Swaps in a minibinder against a Mur ligase C-terminal domain

The target was a Mur ligase C-terminal domain-containing protein from a Gammaproteobacteria bacterium.

Target sequence: MAAAVQAMAELGLLNPSRVPQLCNVTLLGRLTRFDLAGQRVYLDVAHNPHAVVRLAAELSRRGCPSIRVVFGLYADKDVQAIIAAIGPMVRFWHLTQVSEARALPVEQLMTCLPAPDQARAEMTGSVQQALENAIRSSGGSDTIVVFGSFPVVGEALEYLDLQSGTRLQ

Starting minibinder: MSIIIEFMMRIAEFKRRGAPDEEVMDLAREAARNFITEEELEDLKEAVEYLRRKYGYPSNVEDVEREFREARRRNQ

The two are predicted to dock like this:
Amino acid sequence: MAAAVQAMAELGLLNPSRVPQLCNVTLLGRLTRFDLAGQRVYLDVAHNPHAVVRLAAELSRRGCPSIRVVFGLYADKDVQAIIAAIGPMVRFWHLTQVSEARALPVEQLMTCLPAPDQARAEMTGSVQQALENAIRSSGGSDTIVVFGSFPVVGEALEYLDLQSGTRLQ
Amino acid sequence: MSIIIEFMMRIAEFKRRGAPDEEVMDLAREAARNFITEEELEDLKEAVEYLRRKYGYPSNVEDVEREFREARRRNQ
């Protein structure tokens, strides 16, 4: 089932009995794309080094040479290997933390970045704030990628639902 | 990975429109049966548990794993 069709249904924009011709949206590879305030946003549940290597490779294949990330991680993950796998393409880190007990505190996540990356990073208390900051700072030239844990992706999906005028493609 | 996100989006829509819990569980079993690889099984189980915590629907990750294993044996 196409992600764009389901997202439109969540926003009340799609009723299968009313708009059957909208189902021609192409999902490219395994990476789900959204358009938000004119910005390209990708969501991925990657949370281990192998999955993040695959994510980085797919972004490279799509010609995304510079990304902003919205990133939060559970405390039991191999944080250093994950950061190393995608770090070379990250222009800015919007670090965040969800309220689950398993979440790596955002202050600890910051200390896991190499020092140069820390200079290009910020901490936020919510996925919503991280996304808003990423959109505001992007200037339209960066791709925004949300990844690292299911709650981070889930909160991003909830934010997209609150943006009822935003089309999901 | 996008199949997992598609599953999460569909469950959120079902909860928004008040779908019966059985439709929610049917979607999880269908995903396990037909749409995921063995690598994705653990991601689907984590998604189901997250969605249970988030939306309160009844779920049992053991059902997801059982459906995956049974489908794989039948297709041998």
């Amino acid at each position: 089932m196409a992600a764009a069709v389901q997202a439109m249904a969540e926003l009340g924009l799609l009723n299968p009995s009313r708009v059957p011709q909208l189902c021609n949206v192409t999902l490219l590879g395994r990476l789900t794309r959204f358009d938000l305030a004119g910005q390209r946003v990708y969501l991925d549940v990657a949370h281990n080094p192998h999955a993040v290597v695959r994510l980085a490779a797919e972004l490279s294949r799509r010609g995304c040479p510079s990304i902003r990330v919205v990133f939060g991680l559970y405390a039991d993950k191999d944080v250093q290997a994950i950061i190393a796998a995608i770090g070379p393409m990250v222009r800015f880190w919007h670090l965040t933390q969800v309220s689950e007990a398993r979440a790596l505190p955002v202050e600890q996540l910051m200390t896991c970045l190499p020092a140069p990356d820390q200079a290009r990073a910020e901490m936020t208390g919510s996925v919503q704030q991280a996304l808003e900051n990423a959109i505001r700072s992007s200037g339209g030239s960066d791709t925004i990628v949300v990844f690292g844990s299911f709650p981070v992706v889930g909160e991003a999906l909830e934010y997209l639902d609150l943006q009822s005028g935003t089309r999901l493609q | 990975m996008s199949i997992i996100i598609e599953f999460m989006m569909r469950i959120a829509e079902f909860k928004r429109r008040g779908a019966p819990d059985e439709e929610v569980m049917d979607l999880a079993r269908e995903a396990a049966r037909n749409f995921i690889t063995e690598e994705e099984l653990e991601d689907l189980k984590e998604a189901v548990e997250y969605l249970r915590r988030k939306y309160g629907y009844p779920s049992n990750v053991e059902d997801v794993e059982r459906e995956f294993r049974e489908a794989r044996r039948r297709n041998q």

All structures and binding effects described here were computed, and none was measured.

1. E13D, R16H, E39D and E46D together were predicted to destabilize the complex. Binder positions 13 and 16 had no lasting target contact before or after, but the shorter Asp39 lost the salt bridge to target Arg54. Asp46 still lay against target Phe150, although binder Ile4 left that ring as the pose moved. The starting design remained the baseline.

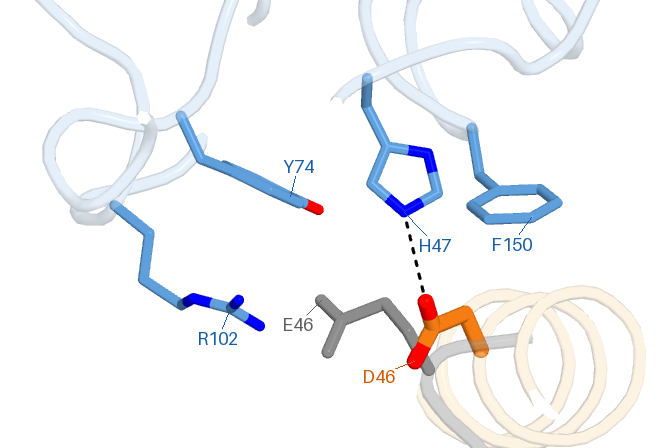
E46D near target His47 and Phe150, with the old side chain gray, the new one orange and target residues blue. Each close-up shows one of several predicted models, with close polar atoms joined by dashes; the discussion ignores those that don't recur across predictions.

2. The candidate with I4L, E6D, R16L and E39A was strongly disfavored by the calculation. It had no reliable pose, so its contacts could not be read. Binder Ile4 had rested on target Val45 and Phe150, and Ala39 could not replace the salt bridge to target Arg54. Either change may have contributed.

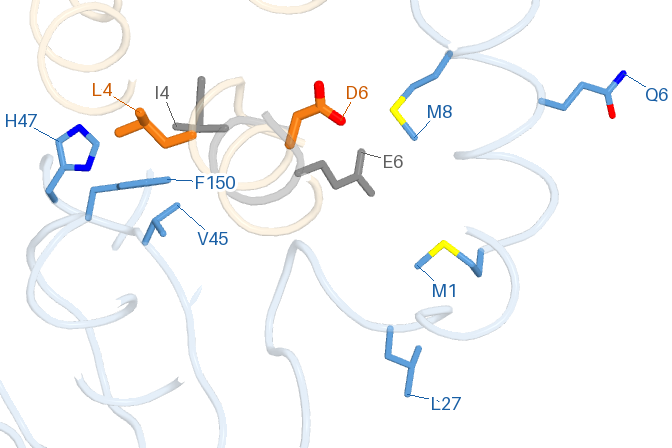
E6D and I4L with target Val45, His47 and Phe150.

3. S2T, E6S, E13A and R53L gave a candidate expected to be a weaker binder. Binder Thr2 found target Leu28 in a shifted pose, but Ile5 lost target Leu43. Binder Leu53 gave up the salt bridge to target Glu100, which perhaps cost more than was saved by removing a positive charge near target Arg102.

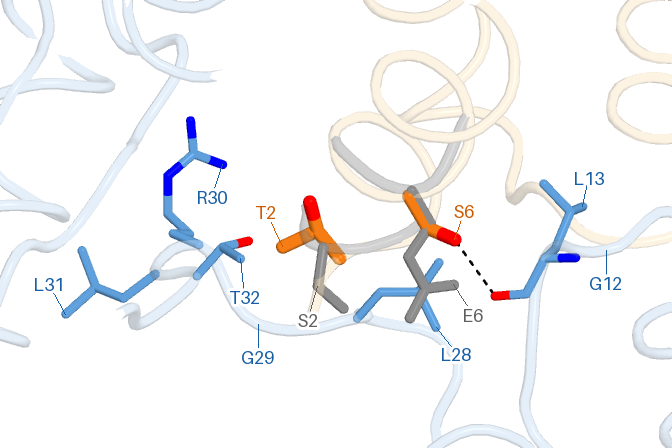
S2T and E6S beside target Leu28, Arg30 and Thr32.

4. I5N with E6I was predicted to destabilize the complex severely, leaving no dependable pose. Binder Ile5 had nestled against target Thr32, Leu43 and Val153, whereas Glu6 had no regular partner. A polar amide in that largely hydrophobic patch was the likelier cause.

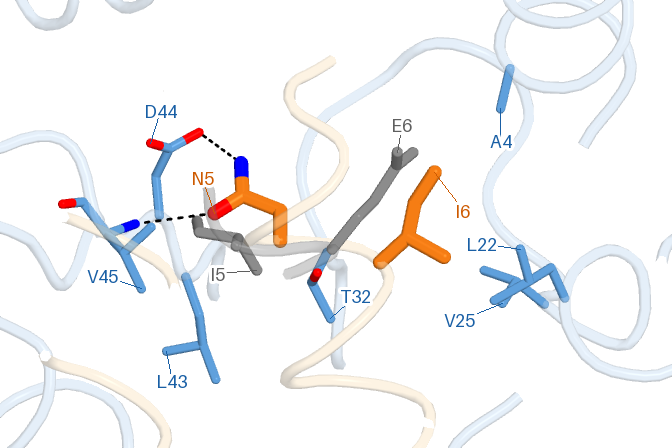
I5N and E6I near target Thr32, Leu43 and Val45.

5. The calculation strongly disfavored E6T with I11R. Neither binder position held a target contact before or after, so any effect was probably indirect, perhaps through helix packing. As the binder moved, its Ser2 gained target Gly29, while its Met1 and Ile5 lost target Asp44 and Leu43, respectively.

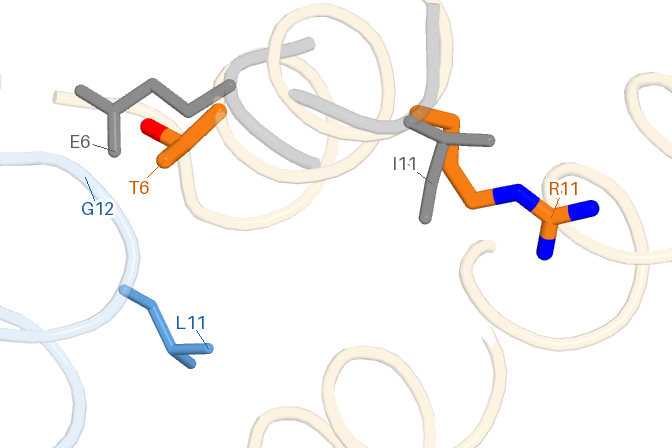
E6T and I11R with target Leu11 and Gly12.

6. Combining E6K and Y50K was expected to give a much weaker binder, and no trustworthy pose emerged. The ring of binder Tyr50 had covered target Phe150, Pro151 and Gly154. A flexible, charged lysine would be a poor substitute on such a nonpolar surface.

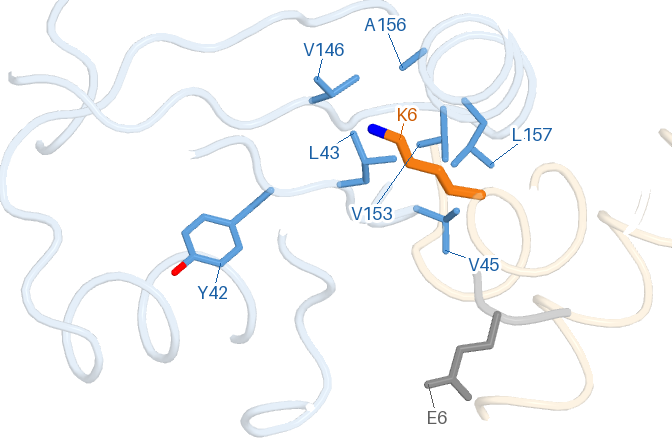
E6K with target Leu43, Val45 and Val153.

7. M8L and E13N were strongly disfavored, with the binder's placement left uncertain. Binder Met8 had contacted target Phe150 and Leu157, while Glu13 had no steady partner. Leucine is also hydrophobic, so its branched shape may have been the difficulty.

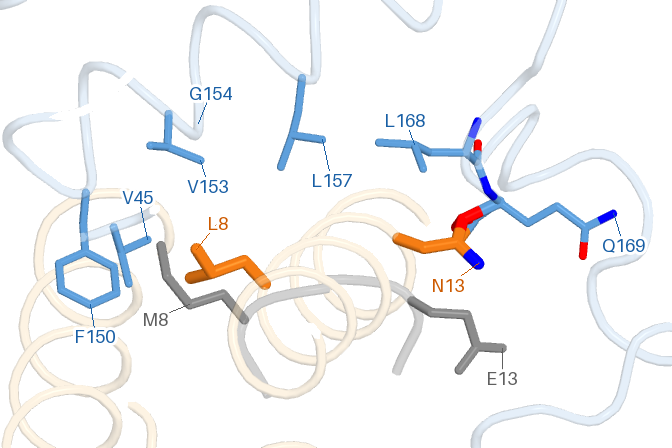
M8L and E13N near target Phe150, Val153 and Leu157.

8. E6K, E13P, D43W and E46R were predicted to be highly destabilizing, and yielded no credible pose. Binder Asp43 and Glu46 had both leaned on target Phe150, where bulkier replacements might not fit. Proline could also have disrupted the binder's first helix, and these effects could not be separated.

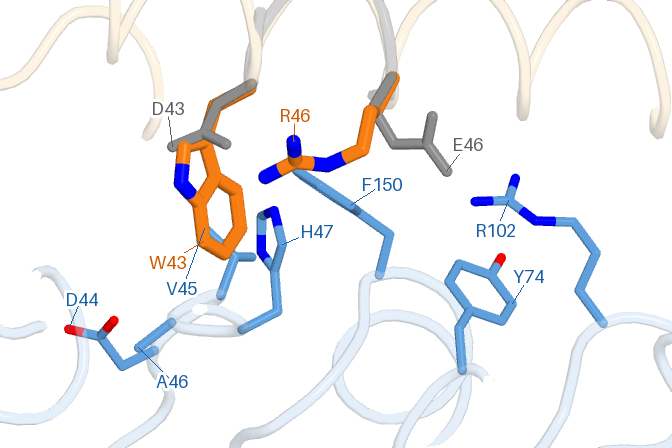
D43W and E46R around target His47, Arg102 and Phe150.

9. A31V with V48I was favored by the calculation and became the baseline. Neither position steadily touched the target in either design, so the larger side chains may have acted by repacking the binder's helices. In the adjusted pose, binder Ile5 gained target Val45 and binder Phe35 gained target Leu13, while binder Met1 lost target Asp44.

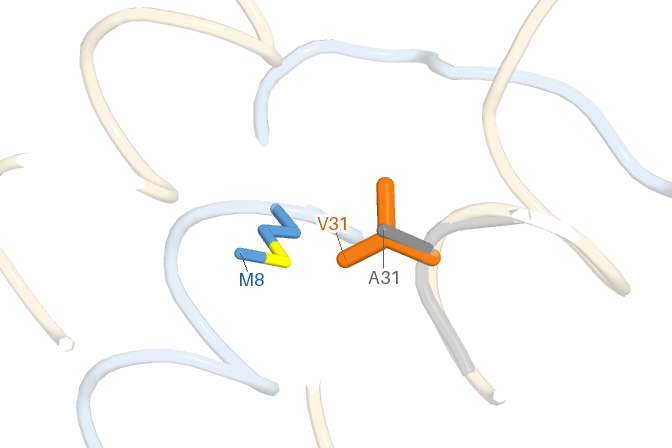
A31V with target Met8.

10. Adding E30I and E46D was expected to weaken binding greatly. Binder Ile30 made a new contact with target Leu11. Asp46 kept target Phe150 but lacked the hydrogen bond that Glu46 made to target His47 in this baseline. The shorter side chain was a possible culprit, though it was never tested alone.

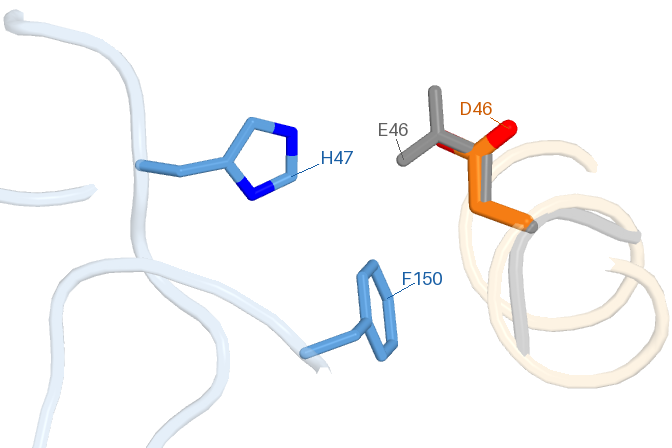
E46D beside target His47 and Phe150.

11. A12L and K54R were predicted to stabilize the complex, and both were carried into the new baseline. Binder Leu12 reached target Leu157, which alanine had not, plausibly extending the hydrophobic interface. Binder Arg54 preserved the salt bridge to target Glu158. The pose shifted, bringing binder Tyr50 onto target Glu100 and binder Tyr55 onto target Glu158. Losses included a backbone hydrogen bond between binder Ser2 and target Arg30.

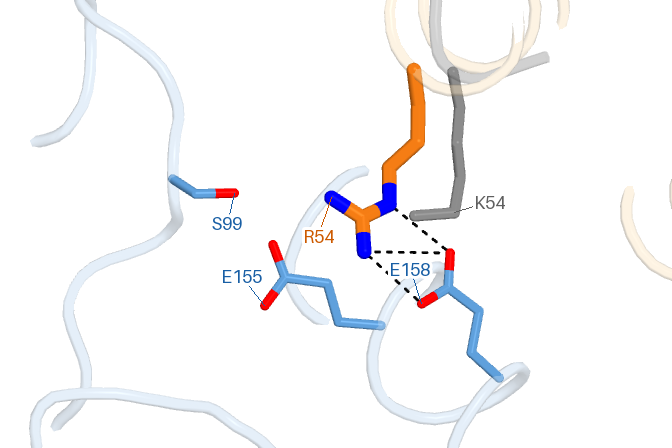
K54R with target Ser99, Glu155 and Glu158.

12. The candidate carrying M9I and R53Y was expected to be a weaker binder. Binder Ile9 retained target Phe34 and Leu157 but fell short of Leu168. Binder Tyr53 only grazed target Glu100, replacing an arginine that had formed a salt bridge there and a hydrogen bond to target Tyr74. Both losses probably mattered.

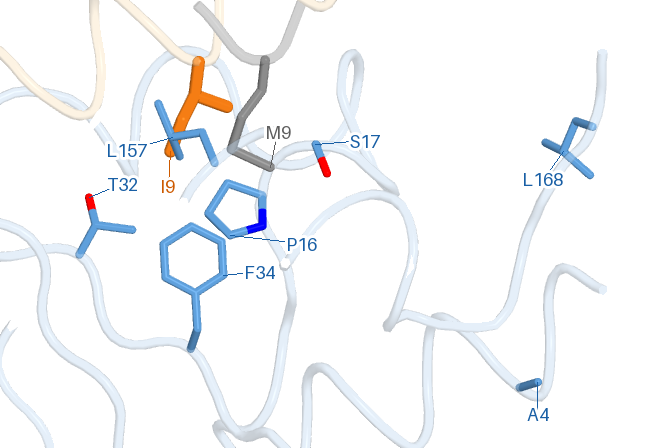
M9I among target Phe34, Leu157 and Leu168.

13. M8I with A47Q was heavily disfavored and produced no reliable pose. Binder Met8 had lain against target Phe150 and Val153, and binder Ala47 against Phe150. A branched residue at 8 may again have fitted badly, or glutamine may have crowded a space suited to a methyl group.

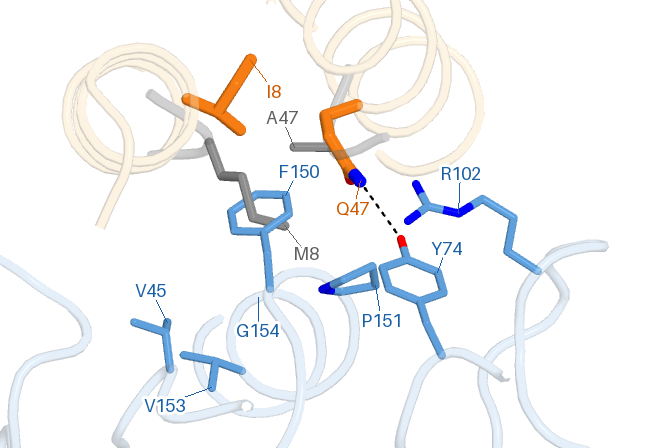
M8I and A47Q around target Phe150, Pro151 and Val153.

14. E6D, E13Q, R16K and E46I left predicted stability essentially unchanged, so the baseline was kept. Binder Gln13 traded target Leu168 for Val19 and a hydrogen bond to Asp161. Binder Lys16 maintained the salt bridge to that aspartate, and Ile46 stayed on target Phe150. Elsewhere, gains by binder Ile5 and Leu12 appeared to offset losses by its Met1, Ile4 and Met8.

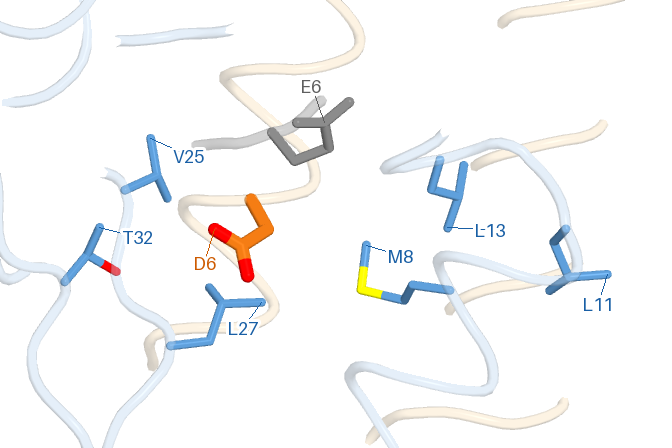
E6D near target Met8, Leu11 and Leu13.

15. E39P and R54E were predicted to destabilize the complex sharply. Binder Pro39 lost the salt bridge to target Arg54, while binder Glu54 turned an attraction to target Glu158 into a likely repulsion. The pose also moved, costing hydrophobic contacts with target Val45 and Val153.

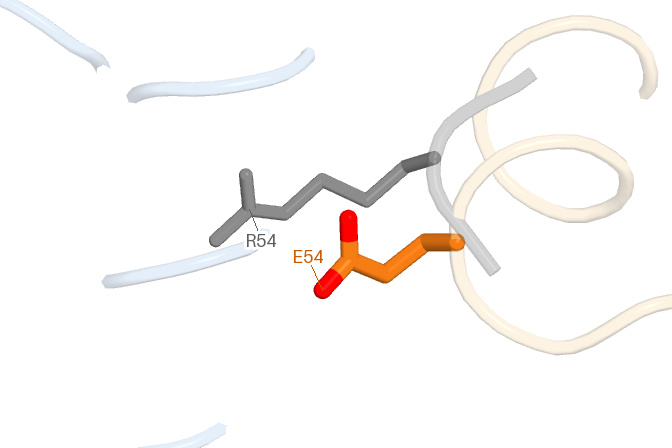
R54E, with no target residue near enough to be drawn.

16. E6A, E13R, E30R and E46Q were expected to make a stronger binder, and this candidate became the baseline. Binder Arg13 paired with target Asp161, despite the nearby target Arg18, and binder Arg30 paired with target Glu10. These new salt bridges plausibly helped, though no swap was isolated. Binder Gln46 stayed on target Phe150, and Ala6 just brushed target Leu11 and Leu13. In the shifted pose, binder Ser2 gained a backbone hydrogen bond to target Thr32, while binder Ile4 lost target Val45.

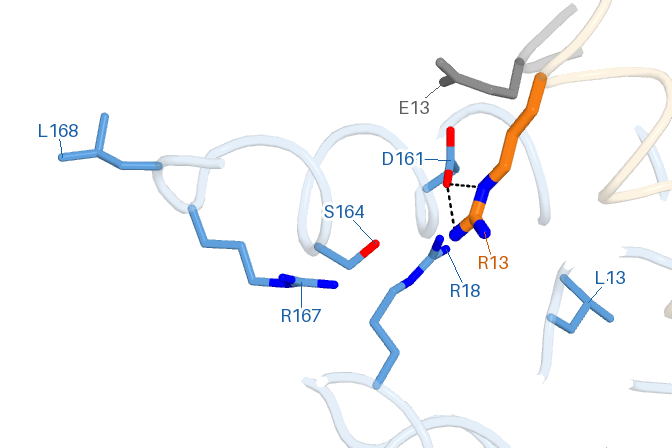
E13R near target Arg18, Asp161 and Leu168.

17. A6E with R13L was disfavored by the calculation. Binder Glu6 contacted target Leu22, but Leu13 gave up the salt bridge to target Asp161. Hydrogen bonds from binder Ser2 to target Thr32 and from binder Arg16 to the backbone of target Glu158 also disappeared. These losses seemed to outweigh any relief of repulsion from target Arg18.

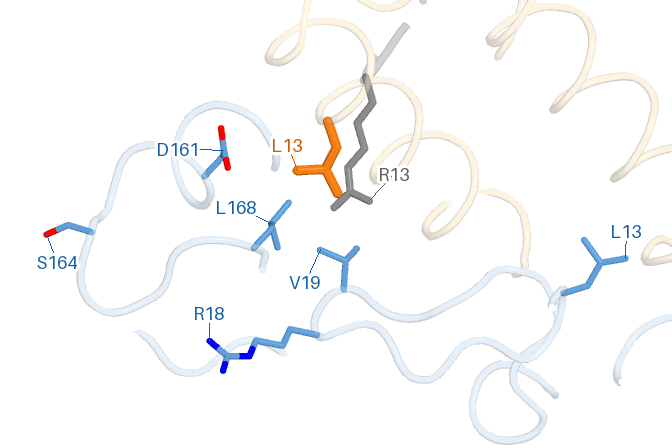
R13L beside target Arg18, Asp161 and Leu168.

Candidate 16 was the best overall, combining E6A, A12L, E13R, E30R, A31V, E46Q, V48I and K54R. It had a confidently modelled interface and was predicted to bind much more strongly than the starting design.

Final minibinder: MSIIIAFMMRILRFKRRGAPDEEVMDLARRVARNFITEEELEDLKQAIEYLRRRYGYPSNVEDVEREFREARRRNQ

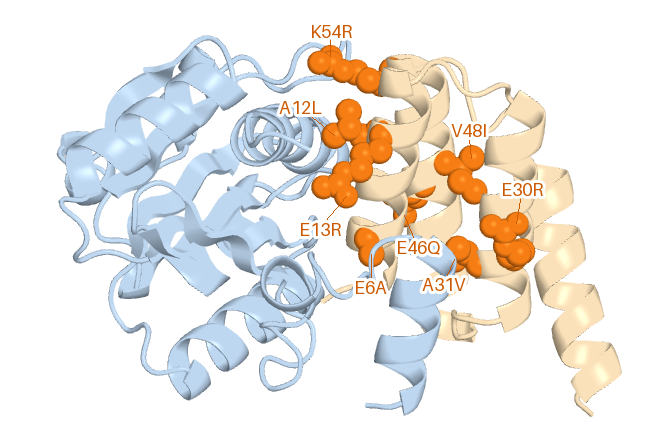
The final complex, with the target pale blue, the binder pale orange and side chains that differ from the start as orange spheres.

The predictions favored a hydrophobic center. Binder Ile5, Met8, Met9 and Leu12 covered the target surface formed by Phe34, Leu43, Val45, Phe150, Val153 and Leu157. On the binder's third helix, a small Ala47 and an aromatic Tyr50 met target Phe150, as did position 46, where glutamate, glutamine and isoleucine were all compatible. Slightly larger hydrophobic residues at binder positions 31 and 48 were favored as a pair.

Around that center, the calculation favored positive side chains facing the target's acids. Binder Arg13 and Arg16 met target Asp161, binder Arg30 met target Glu10, binder Arg53 met target Glu100, and binder Arg54 met target Glu155 and Glu158. Because swaps always came in groups, the cautions remain inferences. The predictions argued against polar or charged replacements for binder Ile5 and Tyr50, branched residues at 8, aspartate at 46, loss of the arginine at 53 and a negative charge at 54.